The binder, an antibody Fv, covered a surface of the divalent-cation tolerance protein CutA made of helices, strands and loops, where aromatic side chains lay among charged ones.

Target: MTTEEHKEQRPTPAPGLAAAQAARLVCTSAPDEATAHRLARDLVQARLAACVQCVPGATSIYRWENAVEEAREVLLSIKTRQEQLEAIAAYLAREHPYDLPELVVLTPESLGAEYLAWLLAETET

Starting design: VH: EVQLQQSGAELVRPGASVKLSCTASGFPLTLHHIHWVKQRPEQGLEWIGRINSYYGLTEYDPSFQGKATITADTSSNTAYLELSSLTSEDTAVYYCTRSDYRGDRLFAYWGQGTSVTVSS VL: DIQMTQSPASLSASVGETVTITCRASGNIDNYLAWYQQKQGKSPQLLVYNADNLEDGVPSRFSGSGSGTQYSLKINSLQPEDFGSYYCQHYNWRPPFTFGGGTKLEVK

Folding the sequences together gives this model.
């Protein structure tokens, strides 16, 4: 009786979907649309991102140095890959007007398969 | 309470170097950029540069490239400005400053200033 | 790099007068402009940020205005403590964050 190593494959994503692989989303914010668009254009032109969505109209309410503050912001959603994260962080540290800009990295559970292929191709190093 | 405490006055000779300090209290140096500003006697304010101490990144006004070097020691919560090859044009008061976290109130906090006198 | 042209360089006025100081930027700074007051022998103090927002504790007789490349600081009904030097500064996204040449406000 031969003992065969039992190998289980992970469940395949739903049709038309793929697991994230190296795909990542980076969230940050900007004080106005002109700044958001400048950051977005730089990131895409440098191929640090495949796409950056800029969403105006956010109201941020937060505590800072013992006060609750309120500010209007533009949200940025940066579609990128894992290998570009350090370069994006360095870019934001240098070019973002805030001393402490938001930098939140998310791994999507899945993406549309063709969208993922495009995202990874546009962020090749 | 946010405070920026600067080192004491310096009397130095031309051609020498000097290193000024700016010690932060009430906040960690890694969360805020520190900027340096020069003011010559009876003259206006000149932005020298800034440091992001978490990444060690600096930016300088082009007129201070090669003259000024900004560094930081996050363990002592202290930023430094080194001035090299001193001339009489470097005689000034030097301020360190910190912005608000968003940068929209750029120099809300100022050190008391350090006087540097370059004399032969 | 953006250059700031501030005028006048000096200004004499009496207590109770209203004065206006102007700054022109060499390019659009999108209201990222601050005004500072500096009294003799003291560090500068922030008065106005983002062109028209008063810093906490600044009297309402101070006001900032402007957009694009043209900005002004207005001081209504001057008080004795308002005499000193005034500076504008831009901080629009890229350094250098240059100052205007300053305005010395003296009692007439």
């Amino acid at each position: 009786m031969t003992t065969e190593e039992h190998k289980e494959q992970r469940p395949t994503p739903a049709p038309g979907l793929a697991a994230a692989q190296a795909a990542r989303l980076v969230c940050t914010s900007a004080p106005d649309e002109a700044t958001a668009h400048r950051l977005a254009r730089d990131l895409v032109q440098a191929r640090l991102a495949a796409c950056v969505q800029c969403v105006p109209g956010a109201t941020s309410i937060y505590r800072w140095e013992n006060a609750v503050e309120e500010a209007r912001e533009v949200l940025l959603s940066i579609k990128t890959r894992q290998e570009q994260l350090e370069a994006i962080a360095a870019y934001l540290a240098r070019e973002h007007p805030y001393d402490l800009p938001e930098l939140v990295v998310l791994t999507p559970e899945s993406l549309g398969a063709e969208y993922l292929a495009w995202l990874l191709a546009e962020t090749e190093t | 309470e946010v405070q920026l405490q600067q080192s004491g006055a310096e009397l130095v000779r031309p051609g020498a170097s000097v290193k000024l300090s700016c010690t932060a209290s009430g906040f960690p140096l890694t969360l805020h950029h520190i900027h340096w500003v020069k003011q010559r006697p009876e003259q206006g304010l000149e932005w020298i540069g800034r440091i992001n101490s978490y990444y060690g990144l600096t930016e300088y006004d082009p007129s201070f490239q090669g003259k000024a070097t900004i560094t930081a020691d996050t363990s002592s919560n202290t930023a430094y400005l080194e001035l090299s090859s001193l001339t009489s044009e470097d005689t000034a008061v030097y301020y360190c400053t910190r912005s608000d976290y968003r940068g929209d109130r750029l120099f809300a906090y100022w050190g008391q200033g350090t006087s540097v006198t370059v004399s032969s | 790099d953006i250059q700031m042209t501030q005028s006048p360089a000096s200004l004499s006025a009496s207590v109770g007068e209203t004065v206006t100081i102007t700054c022109r930027a060499s390019g659009n700074i999108d209201n990222y402009l601050a005004w500072y007051q500096q009294k003799q022998g003291k560090s500068p103090q922030l008065l106005v940020y983002n062109a028209d927002n008063l810093e906490d504790g600044v009297p309402s007789r101070f006001s900032g205005s402007g957009s694009g490349t043209q900005y002004s600081l207005k001081i209504n009904s001057l008080q004795p403590e308002d005499f000193g030097s005034y500076y504008c500064q831009h901080y629009n996204w890229r350094p250098p964050f240059t100052f205007g040449g300053g305005t010395k406000l003296e009692v007439k």

All structures and outcomes here were predicted by computation, not measured. Numbering is sequential along each chain; binder residues are marked VH or VL, and the others are CutA's. Each variant was built on the template, the best design so far.

## Variant 1

Asparagine went in place of VH Arg105, which grazed Glu69; tyrosine in place of VH Phe107, which had no steady partner; and tyrosine in place of VL Trp93, which rested against Arg38. With these edits introduced, predicted binding was far looser. No reliable pose emerged, so contacts could not explain the loss.

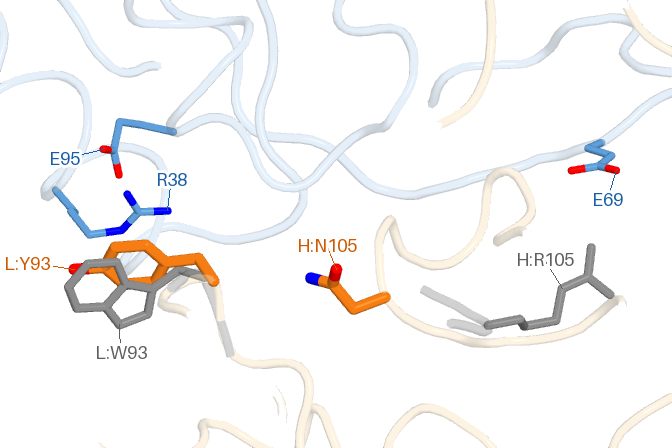
VL Trp93Tyr and VH Arg105Asn overlaid on the template's pose, with old side chains gray, new ones orange, and target Arg38, Glu69 and Glu95 blue. Each close-up shows one of several predicted models, with close polar atoms joined by dashes; the text goes by what most predictions agree on, which may be fewer bonds.

## Variant 2

Glutamate went in place of VH Ser99, which hydrogen-bonded to Asp99. The predicted outcome was a large loss of affinity. The binder could not be placed with confidence, perhaps because the two carboxylates repelled each other.

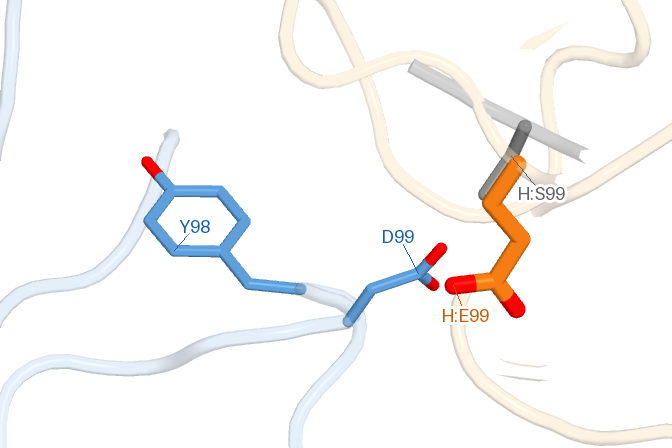
VH Ser99Glu overlaid on the template's pose, near target Tyr98 and Asp99.

## Variant 3

Tryptophan went in place of VH Leu57, which touched Ala93 and Arg94; tyrosine in place of VH Arg98, salt-bridged to Glu65; and aspartate in place of VL Trp93, beside Arg38. Relative to the template, which was retained, this was predicted to be a roughly equivalent binder. A new salt bridge from VL Asp93 to Arg38 may have offset the one lost at Glu65.

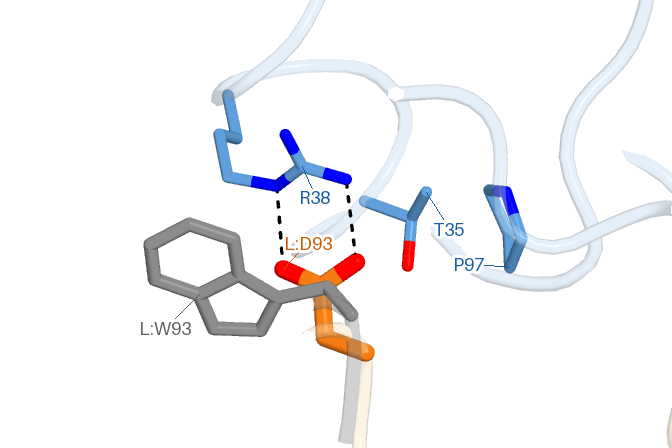
VL Trp93Asp with target Thr35, Arg38 and Pro97.

## Variant 4

Isoleucine went in place of VH Tyr101, which touched Tyr62, Trp64 and Leu100 and shared a backbone hydrogen bond with Asp99. Histidine also replaced VH Tyr109, which brushed Glu65, and tyrosine replaced VL Trp93, beside Arg38. The variant was predicted to bind more strongly and became the template. VL Tyr93 still met Arg38, while VH Ile101 only skimmed Tyr98 and Asp99, leaving the gain unexplained.

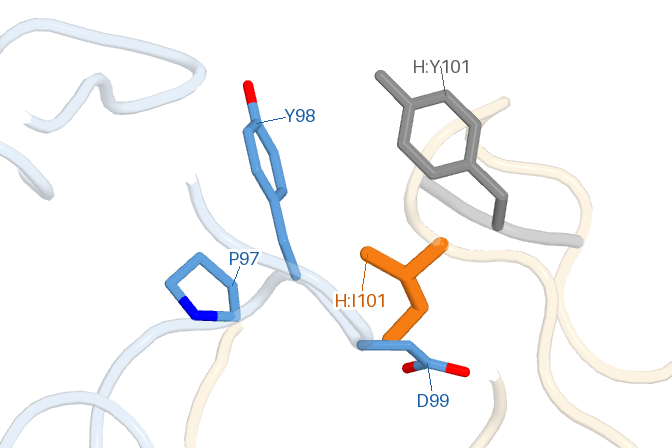
VH Tyr101Ile near target Pro97, Tyr98 and Asp99, with the old binder overlaid on the new pose.

## Variant 5

Proline went in place of VH Leu31, which touched Leu100, and valine in place of both VH Ile101, near Tyr98 and Asp99, and VL Tyr93, against Arg38. The computed effect was strongly unfavorable for binding. Without a dependable pose, no single edit could be blamed.

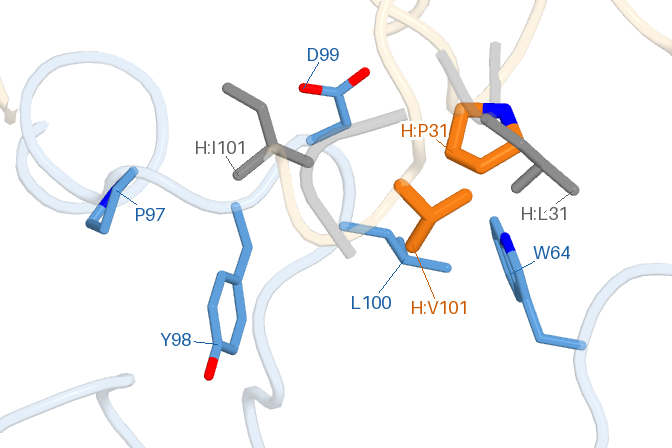
VH Ile101Val and Leu31Pro overlaid on the template's pose, near target Trp64, Tyr98 and Leu100.

## Variant 6

Lysine went in place of VL Tyr32, which touched Pro31 and hydrogen-bonded to Asp32, and glycine in place of VL Tyr93, against Arg38. Modelled binding stayed about level, and the template stood. The lysine only grazed Asp32 and the glycine found no partner, suggesting that these rings were dispensable here.

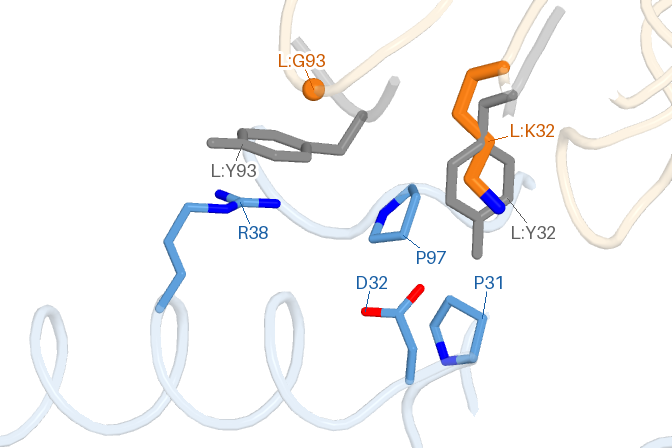
VL Tyr32Lys and Tyr93Gly with target Pro31, Asp32 and Arg38.

## Variant 7

Tyrosine went in place of VL Asp30, which brushed Ala34, and aspartate in place of VL Arg94, salt-bridged to Glu95. Introducing the pair gave looser predicted binding. Neither new residue held a contact; a negative charge near Glu95 may have been the cost.

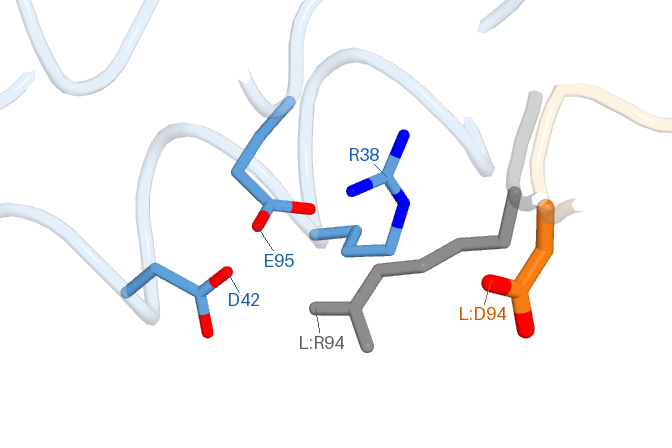
VL Arg94Asp with target Arg38, Asp42 and Glu95.

## Variant 8

Proline went in place of VL Arg94, the partner of Glu95. The predicted outcome was little change in affinity, and the template was kept. The salt bridge vanished, but VL Tyr93 settled against Glu95 and His96, possibly compensating.

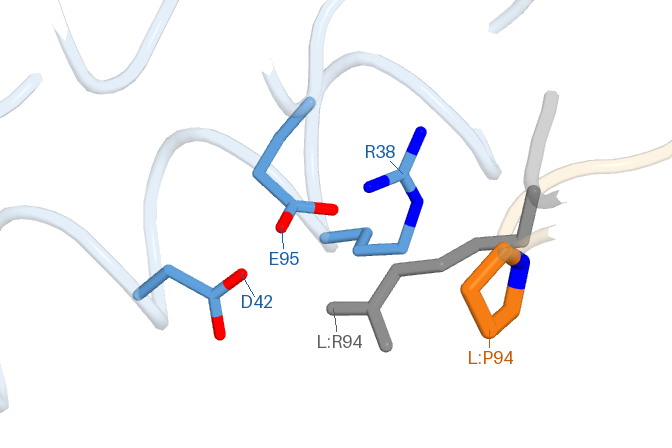
VL Arg94Pro with target Arg38, Asp42 and Glu95.

## Variant 9

Leucine went in place of VH Ser99, hydrogen-bonded to Asp99, and tyrosine in place of the unengaged VH Phe107. Relative to the template, this made a better predicted binder, and both edits were carried forward. The leucine scarcely reached Asp99, but VH Tyr107 hydrogen-bonded to Tyr62 and Glu69 and lay against Trp64. That network probably helped, although the edits were tested together.

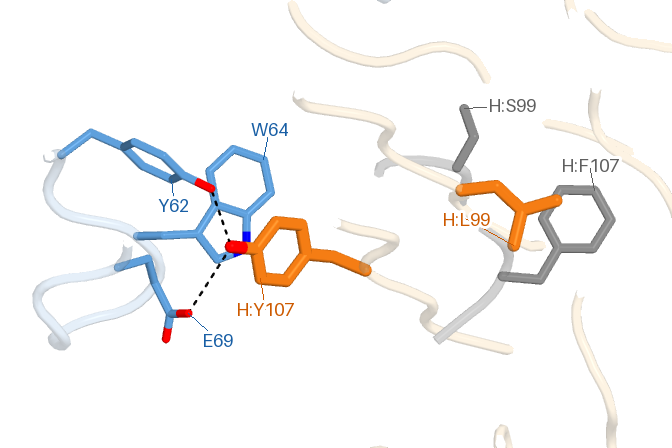
VH Phe107Tyr and Ser99Leu near target Tyr62, Trp64 and Glu69, with the old binder overlaid on the new pose.

## Variant 10

Asparagine went in place of VH Arg105, by now salt-bridged to Glu69. The variant was computed to bind more strongly and became the template. VH Asn105 hydrogen-bonded to Tyr62 and the backbone of Glu70; a short amide apparently suited these strands better than a long, flexible cation. All three edits of variant 1 were now present, so their effect evidently depended on the surrounding sequence.

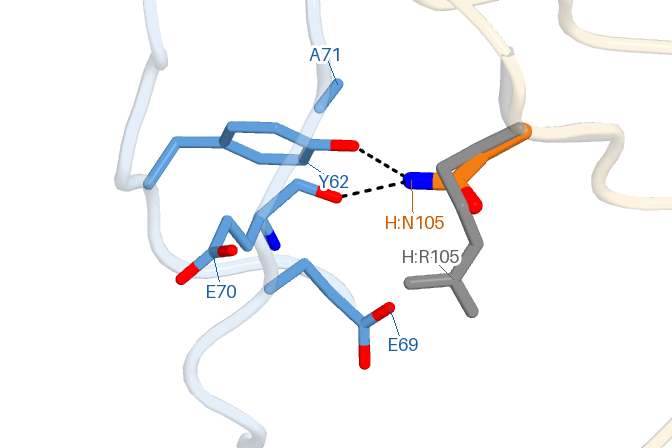
VH Arg105Asn with target Tyr62, Glu69 and Glu70.

## Variant 11

Asparagine went in place of VH Tyr55, which touched Ala93; glutamine in place of VH Glu59, which grazed Arg94; and tryptophan in place of VL Tyr32, which engaged Pro31 and Asp32. The predicted effect was unfavorable for binding. The tryptophan kept Pro31 but lost the Asp32 hydrogen bond, packing at Ala93 thinned, and VH Asp104 released Arg72. Any of these could have contributed.

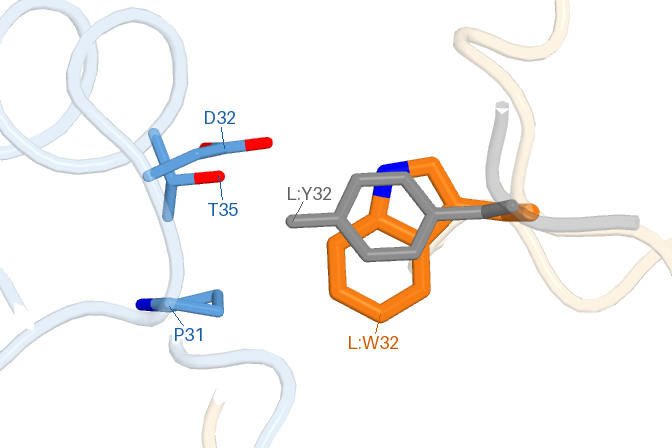
VL Tyr32Trp with target Pro31, Asp32 and Thr35.

## Variant 12

Phenylalanine went in place of VH Tyr107, which hydrogen-bonded to Tyr62 and Glu69. Predicted binding dropped. The ring still lay against Trp64 and Glu69, but its hydrogen bonds were gone, as was the salt bridge from VH Asp104 to Arg72. This single edit pointed to the value of the hydroxyl.

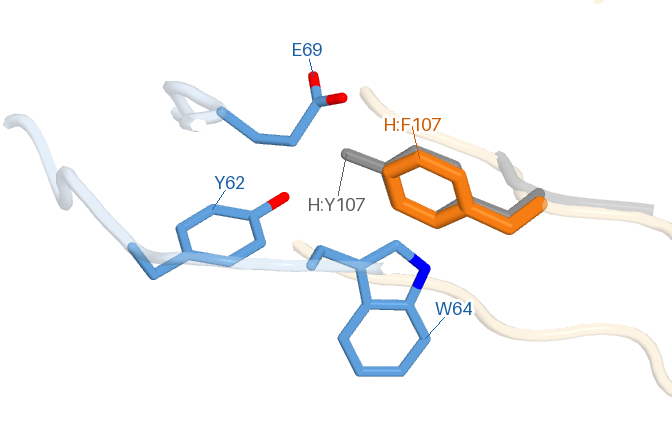
VH Tyr107Phe with target Tyr62, Trp64 and Glu69.

## Variant 13

Threonine went in place of VH Asp100, which touched Trp64 and sat near the like-charged Asp99, and valine in place of VH Gly103, whose backbone hydrogen-bonded to Tyr98. With both introduced, modelled binding was far looser. The valine touched Tyr62, Ala71, Glu73 and Tyr98, but the backbone bond disappeared and VH Arg102 left Tyr98. Added bulk may have displaced the loop.

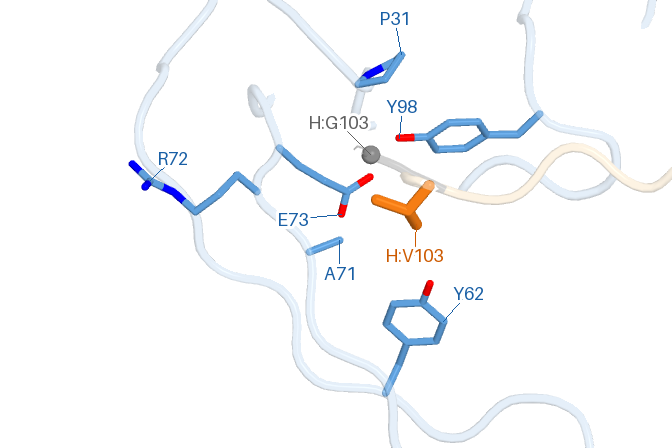
VH Gly103Val with target Tyr62, Ala71, Glu73 and Tyr98.

## Variant 14

Asparagine went in place of VH Arg50 and aspartate in place of VH Glu59, both of which had skimmed Arg94, with arginine in place of VH Gly103, the partner of Tyr98. The predicted outcome was a large loss of affinity. VH Asp59 and VH Arg103 formed salt bridges to Arg94 and Glu73 respectively, yet the backbone bond again vanished, and VH Arg102 lost Tyr62 and Tyr98. Removing the glycine was the likely common cause, though it was never tested alone.

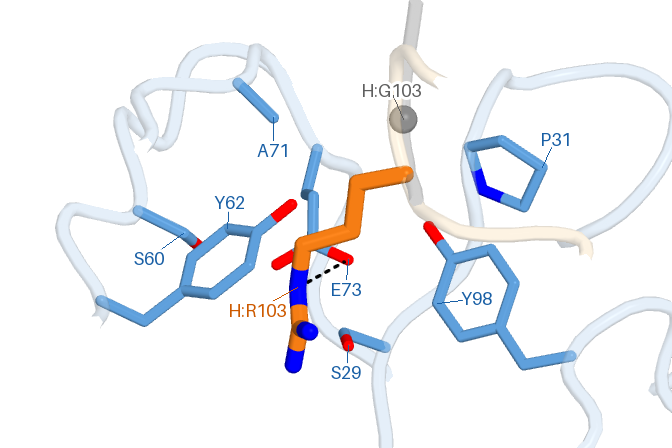
VH Gly103Arg with target Tyr62, Ala71, Glu73 and Tyr98.

## Variant 15

Tryptophan went in place of VH Leu57, which touched Ala93; glutamate in place of VH Asp104, which held Arg72 by a salt bridge and a bond to its backbone; and glutamine in place of VL Tyr93, against Arg38. Relative to the template, this was a better predicted binder, and the edits were kept. VH Glu104 preserved both links and, being longer, also reached Ala71. VL Gln93 hydrogen-bonded to Thr35 and Arg38, while VH Trp57 leaned on Arg94, which regained its salt bridge with VH Glu59. The benefit may have been shared.

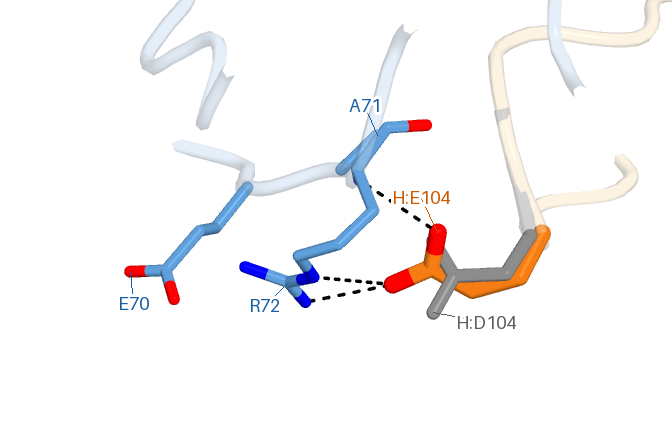
VH Asp104Glu with target Glu70, Ala71 and Arg72.

## What the predictions favored

Variant 15 was the best design, predicted to bind far better than the start.

Final design: VH: EVQLQQSGAELVRPGASVKLSCTASGFPLTLHHIHWVKQRPEQGLEWIGRINSYYGWTEYDPSFQGKATITADTSSNTAYLELSSLTSEDTAVYYCTRLDIRGENLYAHWGQGTSVTVSS VL: DIQMTQSPASLSASVGETVTITCRASGNIDNYLAWYQQKQGKSPQLLVYNADNLEDGVPSRFSGSGSGTQYSLKINSLQPEDFGSYYCQHYNQRPPFTFGGGTKLEVK

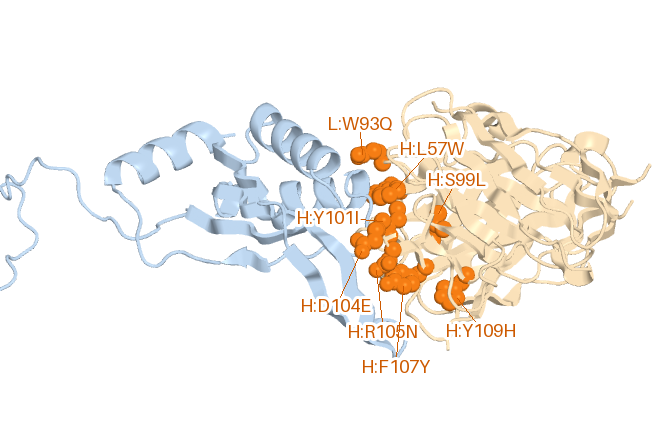
The final complex, with the target pale blue, the binder pale orange, and side chains changed from the start as orange spheres.

The third hypervariable loop of VH carried much of the interface. The predictions most clearly favored hydrogen-bonding side chains facing Tyr62 and its neighbors: tyrosine at VH 107 and, in the improved background, asparagine at VH 105. Combined edits gave weaker support for glycine at VH 103, glutamate at VH 104 facing Arg72, a large aromatic at VH 57 over Arg94, and an amide at VL 93 beside Thr35 and Arg38.

The predictions disfavored glutamate at VH 99 and, less certainly, aspartate at VL 94, both near target carboxylates. They also argued against bulk at VH 103, even when it brought new contacts.